# Side-chain swaps in a minibinder against a BD-FAE-like protein

The target is a BD-FAE-like domain-containing protein from Sphingobacteriia.

Target sequence: MNKLKSVLSGLLFIFIISAGCKKAPDQPEEAAQSSQDLLNVSYGSHVRNSLDIYLPERRDATTAVILLVHGGSWLGGDKSAFTDLAKYWRDKGYAAVTMNYRLTNTPENNIHPAQVNDIAKAIGFIGSKAAEWKISSDKFALQGVSAGGHLVLLYTYKYDTSNKVKTVISMAGPTDFTPTSGLNPNQAQLVQLLIGTSYLTNPSAYAEASPISHVTANSKPTLLFHGKLDVIVPYQQSVDLKNRLTQFSTIHKLVSYEDTGHEVINANYMASFLAECDNWFKLNLK

Starting binder: MKKLTFEEFKRLVKEYGGIDEDDPELEEFAKIIYDVFKDRYNSADTEEEQEEVLLNMMYIVLYDS

Folding the sequences together gives this model.
């Protein structure tokens, strides 16, 4: 009874920082020097195949892309959850993208791998626009939270066949869907909705959908954030992936928060979280 | 033990999250989560188990939406 009334508040994000556009001299490239926000751009045929892109000022073909993937248990969520973080990355000189993806438990039954295929579709579409937008076509970082953290890890380790992703950040993303992973029955039901069958019927499908199963010596640099009090995605999920990455000598870091849950960060951690991500991208995305 | 209706679940999510105003996107996600988990809630063997299911449902709506 009392525990039901003690749930902590939602995600904390730093206030939007406004960046002014600087005028360049009157030269042919000046049209691409101003920042530009393009909202609700279609990247495929599904209504959920929609992205927002925040193009930085003073950009060119070396401008890296950060693709932000929302949570929502693969059942919900929207790209608007990442608007503030995307604007922060744009102001740091990155082309920042927020995307929607097809959801499970709909009449269309968009089970795995629909979501990672949508990530592939978004990356391909952005690549086709790279010359027009004056950004890189092949220098991507993926950053995701919860279900989106799962998707970006899985895409980076298994589905990035074009080798365009250089690094990945997961915030409270699940990594292991097998029965020994510590997911509770409610989380197991969500995973079954994603996969479309039970573990007993198809255990290899669960391993295939688990990012931890796809770690190799070629896996990209991986930054993990997790609150130790997370009762939705157990902290051990990130510890297990960290240990696997260590076994393969993959560049990685796990940043742990002693006193947060699934919200991952609170106001006390926001500045250090942003600094950690910024330093990570400087090292691994450029 | 009591069955959980969507209207009661919606009220509990708003109360627990400290949400006073209508939020159509939150309500839409709450309906999805309710429909996924209502049978597990209603068929739980103990009141403690029901509370655990409900807490998890509300956490998902509030923190994973």
């Amino acid at each position: 009874m009392n525990k039901l009334k003690s749930v902590l508040s939602g995600l904390l994000f730093i206030f939007i920082i406004s960046a002014g556009c600087k005028k360049a001299p009157d030269q042919p490239e000046e049209a691409a020097q101003s920042s530009q926000d393009l909202l609700n751009v279609s990247y495929g045929s599904h209504v959920r195949n929609s992205l927002d892109i925040y193009l930085p000022e003073r950009r060119d073909a070396t401008t890296a892309v950060i693709l932000l993937v929302h949570g929502g248990s693969w059942l919900g969520g929207d790209k608007s959850a990442f608007t503030d973080l995307a604007k922060y990355w744009r102001d740091k000189g990155y082309a920042a993208v927020t995307m929607n993806y097809r959801l499970t438990n709909t009449p269309e039954n968009n089970i795995h791998p629909a979501q990672v295929n949508d990530i592939a579709k978004a990356i391909g579409f952005i690549g086709s626009k790279a010359a027009e937008w004056k950004i890189s076509s092949d220098k991507f970082a993926l950053q995701g939270v919860s279900a989106g953290g799962h998707l970006v890890l899985l895409y980076t380790y298994k589905y990035d066949t074009s080798n365009k992703v250089k690094t990945v950040i997961s915030m409270a993303g699940p990594t292991d869907f097998t029965p020994t992973s510590g997911l509770n029955p409610n989380q197991a039901q969500l995973v079954q909705l994603l996969i479309g069958t039970s573990y007993l019927t198809n255990p290899s499908a669960y391993a295939e959908a688990s990012p931890i199963s796809h770690v190799t010596a070629n896996s990209k640099p991986t930054l993990l954030f997790h609150g130790k009090l997370d009762v939705i995605v157990p902290y051990q999920q990130s510890v297990d992936l960290k240990n696997r990455l260590t076994q393969f000598s993959t560049i990685h870091k796990l940043v742990s928060y002693e006193d947060t849950g699934h919200e991952v960060i609170n106001a006390n951690y926001m500045a250090s979280f942003l600094a950690e991500c910024d330093n990570w991208f400087k090292l691994n995305l450029k | 033990m009591k069955k959980l209706t969507f209207e009661e679940f919606k009220r509990l999510v708003k109360e627990y999250g400290g949400i006073d105003e209508d939020d159509p996107e939150l309500e839409e996600f709450a309906k999805i989560i309710y429909d996924v988990f209502k049978d597990r809630y209603n068929s739980a063997d103990t009141e403690e188990e029901q509370e655990e299911v409900l807490l998890n449902m509300m956490y998902i709506v509030l923190y994973d939406s």

All structures and binding outcomes here are computed predictions, not experimental measurements.

## E15G/Y63R

Binder E15, in helix 1, has no stable target contact, while Y63, in helix 3, rests against target V7 and L8. Applied to the starting design, the swaps are predicted to disfavor binding. No reliable pose emerges. Arginine may suit those greasy neighbors poorly, or glycine may loosen helix 1.

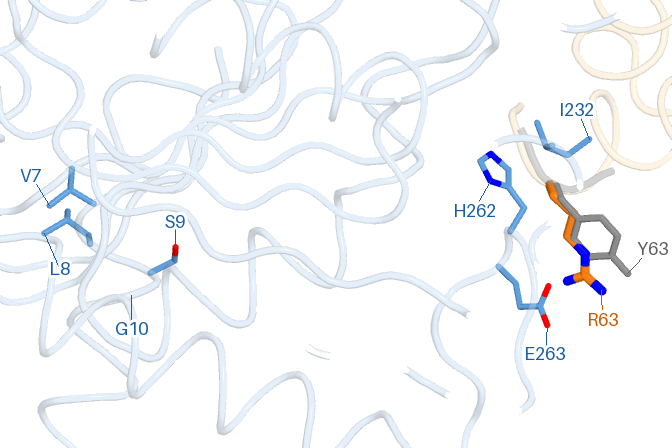
Y63R near target V7, L8 and H262, with the old side chain gray, the new one orange and target residues blue. The close-ups each come from a single predicted structure, whose polar contacts are dashed; a bond that most other predictions lack is treated as absent in the text.

## L62F/D64H

Binder L62, in helix 3, makes no lasting contact. D64, in the terminal loop, hydrogen-bonds to target G72, S73 and S146 and lies against H262. Modeling suggests that the variant loses affinity. The pose shifts, H64 only grazes target G72 and G77, and F62 stays unengaged. Binder Y59 gains a hydrogen bond to the H262 backbone, apparently too little to replace the aspartate's network.

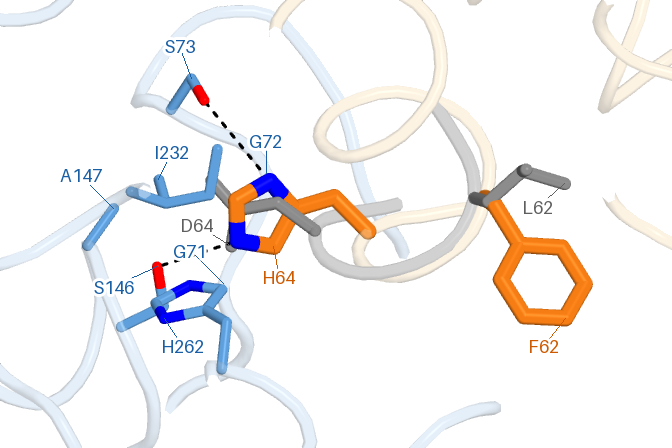
D64H and L62F with target G72, S73, S146 and H262.

## F37Y/D64N

Binder F37, in helix 2, contacts target N186, Q189 and L190, and D64 holds the polar site around S146. The predicted change in binding is a decrease. The variant cannot be placed with confidence, so the added hydroxyl and the lost charge both remain suspects.

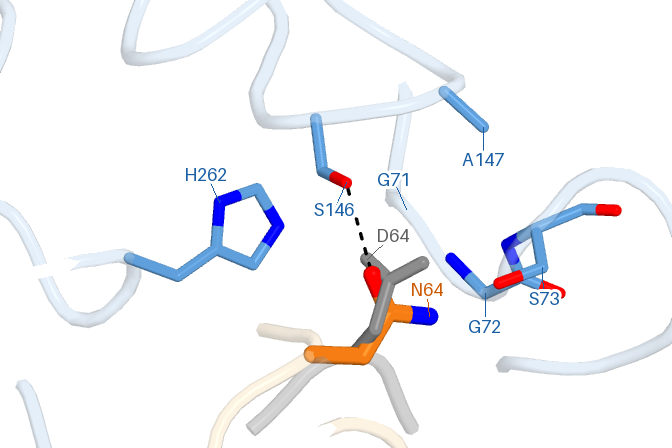
D64N with target G72, S73, S146 and H262.

## V36N/Y63E

Binder V36, in helix 2, sits against target Q189 and L193, with a backbone hydrogen bond to Q189. Y63 touches target V7 and L8. Swapping in both residues is expected to leave a much weaker binder. No dependable pose results, plausibly because both swaps put polar groups against hydrophobic surface.

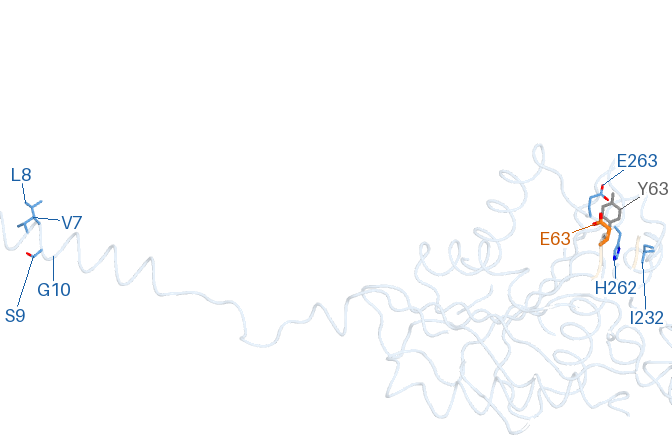
Y63E near target V7, L8, H262 and E263.

## V36I/R40F

Binder V36 adjoins target L193, and R40, a turn further along helix 2, leans on P185 and hydrogen-bonds to N186 and Q189. Against the incumbent, still the starting design, this variant likely loses on predicted binding. Its placement is uncertain. Phenylalanine cannot form arginine's side-chain hydrogen bonds, and isoleucine may crowd the valine's site.

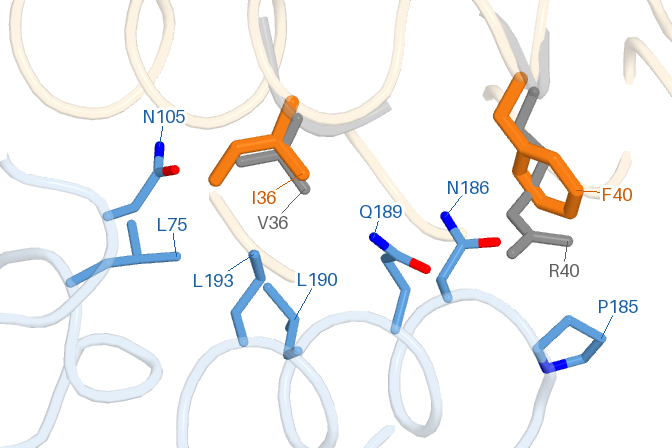
V36I and R40F with target P185, N186, Q189 and L193.

## I32L/F37L/A44L

In binder helix 2, I32 touches target L75, and F37 touches N186, Q189 and L190. Loop residue A44 has no regular partner. Together, the swaps push predicted binding upward, and all are carried into the new incumbent.

L32 keeps L75, L37 keeps N186 and Q189 but releases L190, and L44 stays unengaged. Binder D64 loses some contact with G72, though their backbones remain bonded. The leucines may seat helix 2 better, but the contacts do not explain the gain or single out a swap.

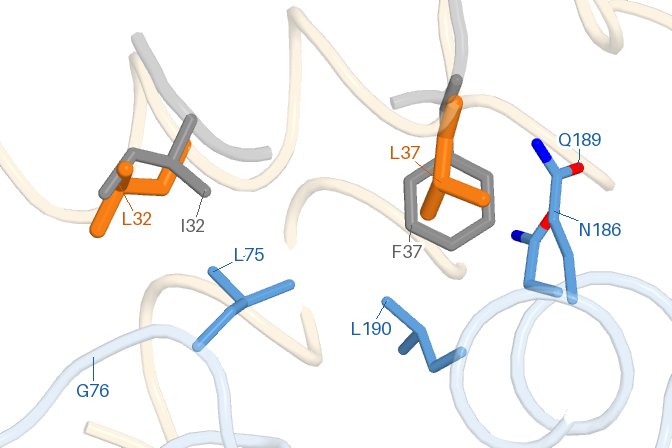
F37L and I32L with target L75, N186, Q189 and L190.

## L37M/Y63L/D64G

In this incumbent, binder L37 meets target N186 and Q189, and Y63 now lies against H262 and E263. D64 hydrogen-bonds to target G72, S73, S146 and H262. These swaps are predicted to disfavor binding strongly. No credible pose is found. Glycine deletes the carboxylate altogether, a plausible cause, although the other swaps may contribute.

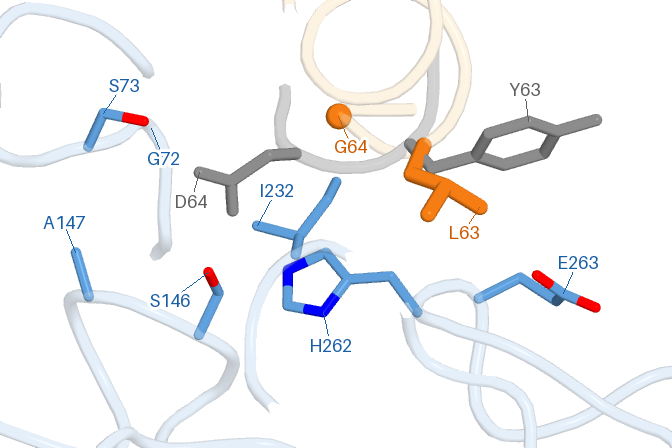
D64G and Y63L laid onto the earlier design's pose, near target S73, S146, H262 and E263.

## Y63D/D64N

Binder Y63 covers target H262 and E263, while D64 bonds into the neighboring polar site. Modeling suggests a large loss of affinity. D63 still touches H262 but brings its negative charge close to E263, and N64 merely brushes target G72, S146, I232 and H262. Repulsion and lost hydrogen bonds probably compound each other.

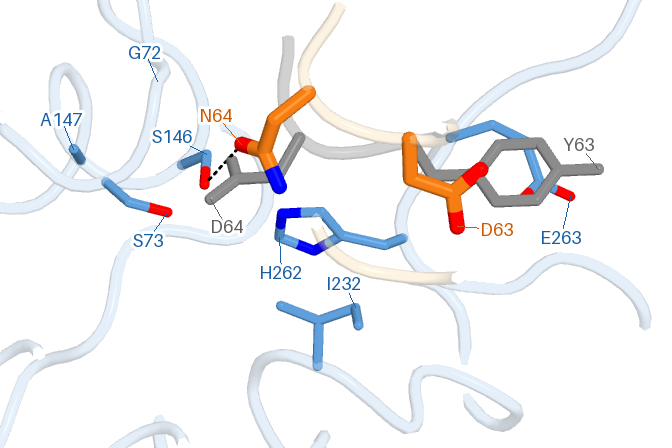
D64N and Y63D with target G72, S146, H262 and E263.

## L37F/N56R

Binder L37 contacts target N186 and Q189. N56, in helix 3, hydrogen-bonds to N186, Q187 and the V231 backbone. The computed change in binding is a large decrease, with no trustworthy pose. Because the starting design accommodates F37, suspicion falls more on arginine, which may be too long for the asparagine's site.

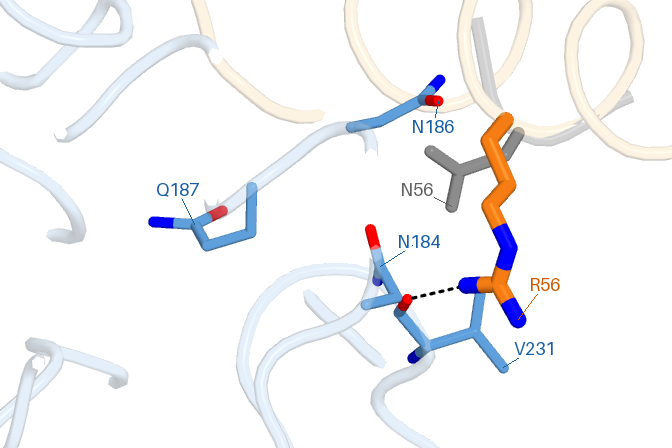
N56R with target N184, N186, Q187 and V231.

## E25P/Y59D

Binder E25, in helix 2, has no persistent contact. Y59, in helix 3, rests on target V231 and I232 and hydrogen-bonds to E263 and the H262 backbone. Swapping in both residues is expected to leave a stronger binder, and this variant becomes the incumbent.

D59 keeps only I232, and P25 remains unengaged, so the contacts do not account for the gain. Proline might steady the start of helix 2, but its effect cannot be separated from the aspartate's.

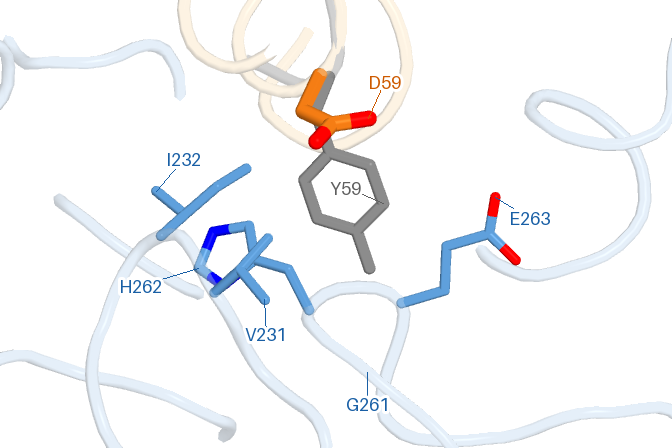
Y59D with target V231, I232, H262 and E263.

## L26R/D59K

Binder L26, in helix 2, has no consistent target partner, and D59 touches target I232. Against the incumbent, the pair likely loses on predicted binding. K59 adds contact with V231, while R26 gains none, so more contact need not help. The charge reversal may be unfavorable, or losing leucine may disturb the binder's own packing.

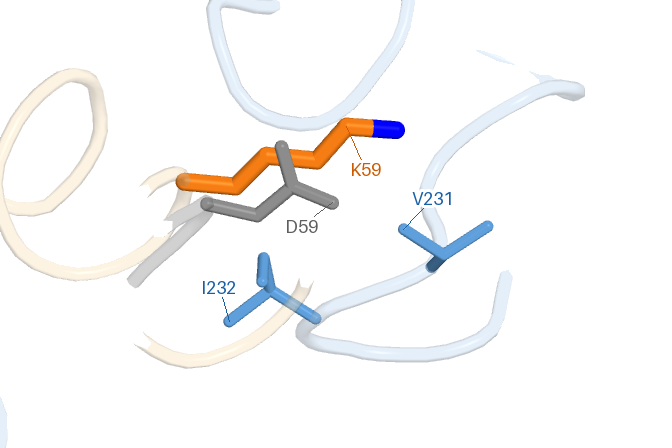
D59K with target V231 and I232.

## D23S/V36L/L37E

Binder loop residue D23 skims target N2. V36 now nestles among target N105, L190 and L193, and L37 meets N186 and Q189. These swaps push predicted binding sharply downward, leaving the pose unresolved. Leucine may overfill the valine's niche, and glutamate may be costly to bury beside it.

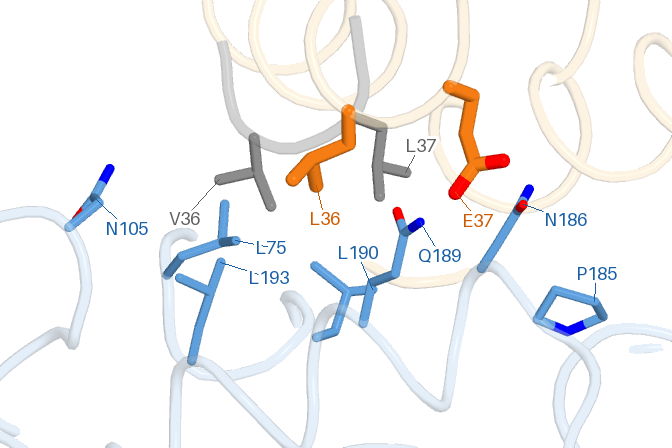
V36L and L37E with target N105, N186, Q189, L190 and L193.

## L37Y/D64N

Binder L37 lies against target N186 and Q189, and D64 bonds to G72, S73, S146 and H262. Applied to the incumbent, the swaps are predicted to disfavor binding strongly.

Y37 adds contact with L190 and a hydrogen bond to the N186 backbone, while binder V53 loses its backbone bond to N186. N64 still bonds to G72, S73 and S146, but no longer to H262 or the S73 backbone. With so much contact retained, the missing charge may matter, although the bulkier tyrosine could also be responsible.

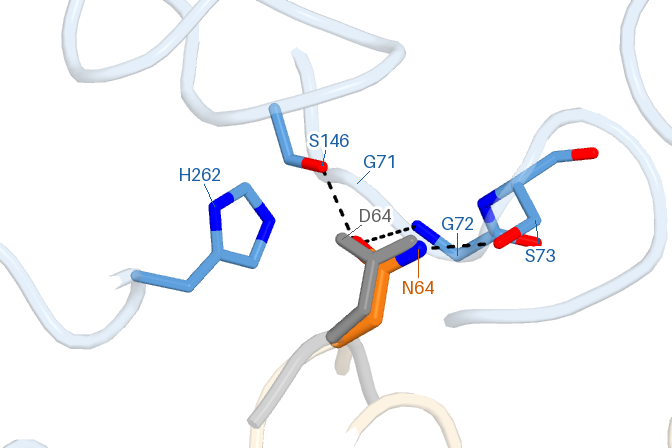
D64N with target G72, S73, S146 and H262.

## G18M/V36L/Y63N

Binder loop residue G18 has no steady partner, V36 fits against target N105, L190 and L193, and Y63 rests on H262. Modeling suggests that the variant loses much of its affinity. No convincing pose appears. V36L again accompanies a large drop, but losing the aromatic ring or the flexible glycine could also explain it.

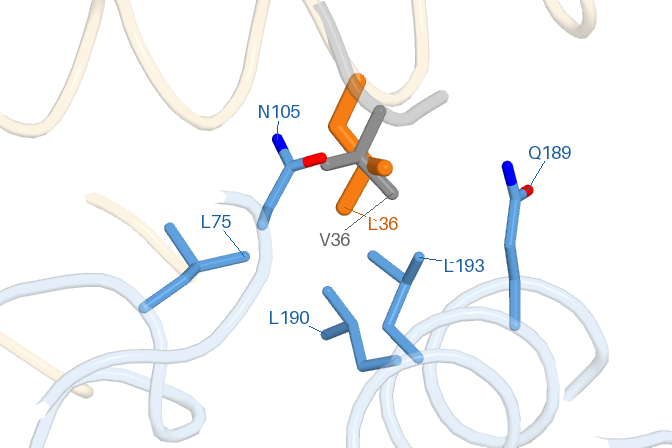
V36L with target N105, Q189, L190 and L193.

## E51Q/V53A

In binder helix 3, E51 makes no sustained contact, and V53 hydrogen-bonds through its backbone to target N186. The predicted change in binding is an increase, and both swaps join the incumbent. A53 keeps the backbone bond and Q51 stays unengaged. Less bulk near N186 or less negative charge may help, but the unchanged contacts leave the cause open.

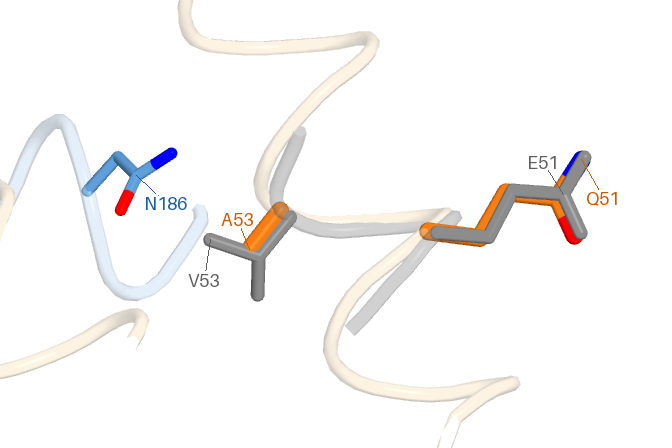
V53A and E51Q with target N186.

## L37T/I60V

Binder L37 touches target N186 and Q189, and I60, in helix 3, touches I232. Swapping in the smaller residues is expected to leave a far weaker binder. T37 retains only N186, while V60 still reaches I232. New contacts from binder F29 to L75 and R40 to Q189 do not compensate. The shorter side chains probably fill the interface less well, and threonine is also a poorer helix former.

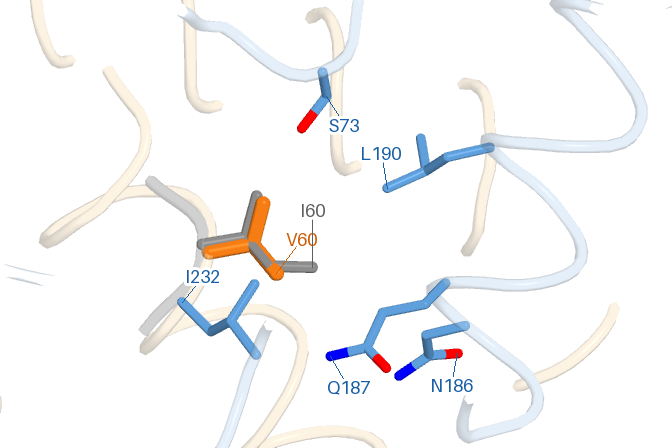
I60V with target S73, Q187, L190 and I232.

## I33Y/V36Y

In binder helix 2, I33 contacts target L75, and V36 occupies the niche formed by N105, L190 and L193. Against the incumbent, this variant likely loses heavily on predicted binding. It has no well-defined pose, perhaps because the tyrosines are too large for sites that hold compact aliphatic residues.

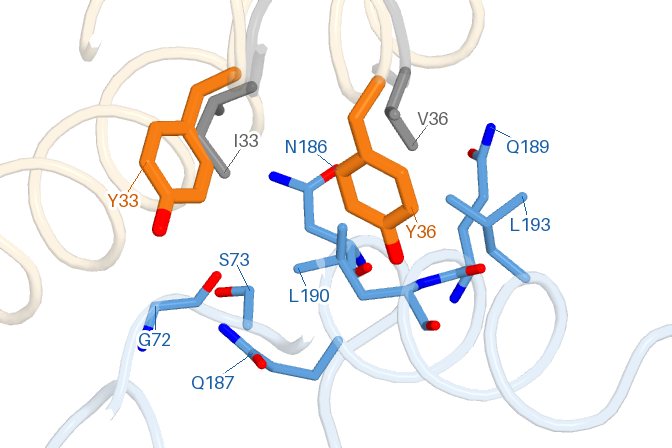
V36Y and I33Y laid onto the earlier design's pose, near target S73, Q189, L190 and L193.

## The best design and what the target favors

The best design carries E25P/I32L/F37L/A44L/E51Q/V53A/Y59D. It is predicted to bind far better than the start, with a confidently modeled interface.

Final binder: MKKLTFEEFKRLVKEYGGIDEDDPPLEEFAKLIYDVLKDRYNSLDTEEEQQEALLNMMDIVLYDS

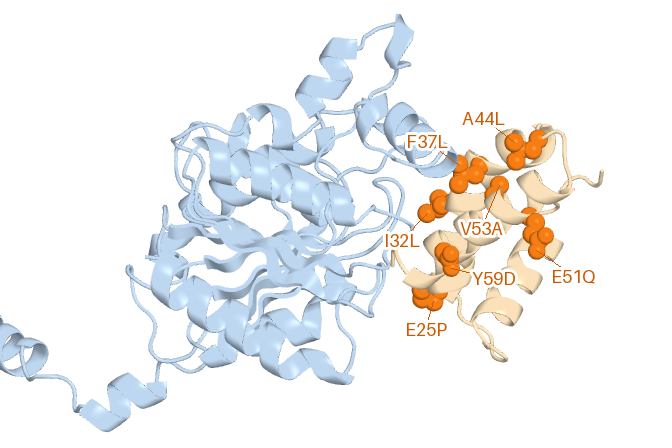
The final complex, with the target pale blue, the binder pale orange and side chains that differ from the start shown as orange spheres.

Every variant combines swaps, so preferences at single positions are inferences. Along binder helix 2, the predictions favor hydrophobic side chains: F29 against target G72 and G76, L32 and I33 against L75, a small valine at 36 among N105, L190 and L193, and leucine at 37 against N186 and Q189. Target N186 is a polar hub, hydrogen-bonded by binder R40, N56 and the backbone of A53.

Further along the binder, the predictions favor D59 and I60 against target I232, and aromatic Y63 on H262. They consistently favor aspartate at 64, bonded to target G72, S73, S146 and H262; every variant replacing it fares worse, even with asparagine.

The predictions argue against larger or polar residues at binder position 36, acidic or short polar residues at 37, and negative charge at 63 beside target E263. They also discourage giving up the hydrogen bonds of R40 or N56. The favored variants leave these anchors in place and adjust the residues around them, often without adding contacts.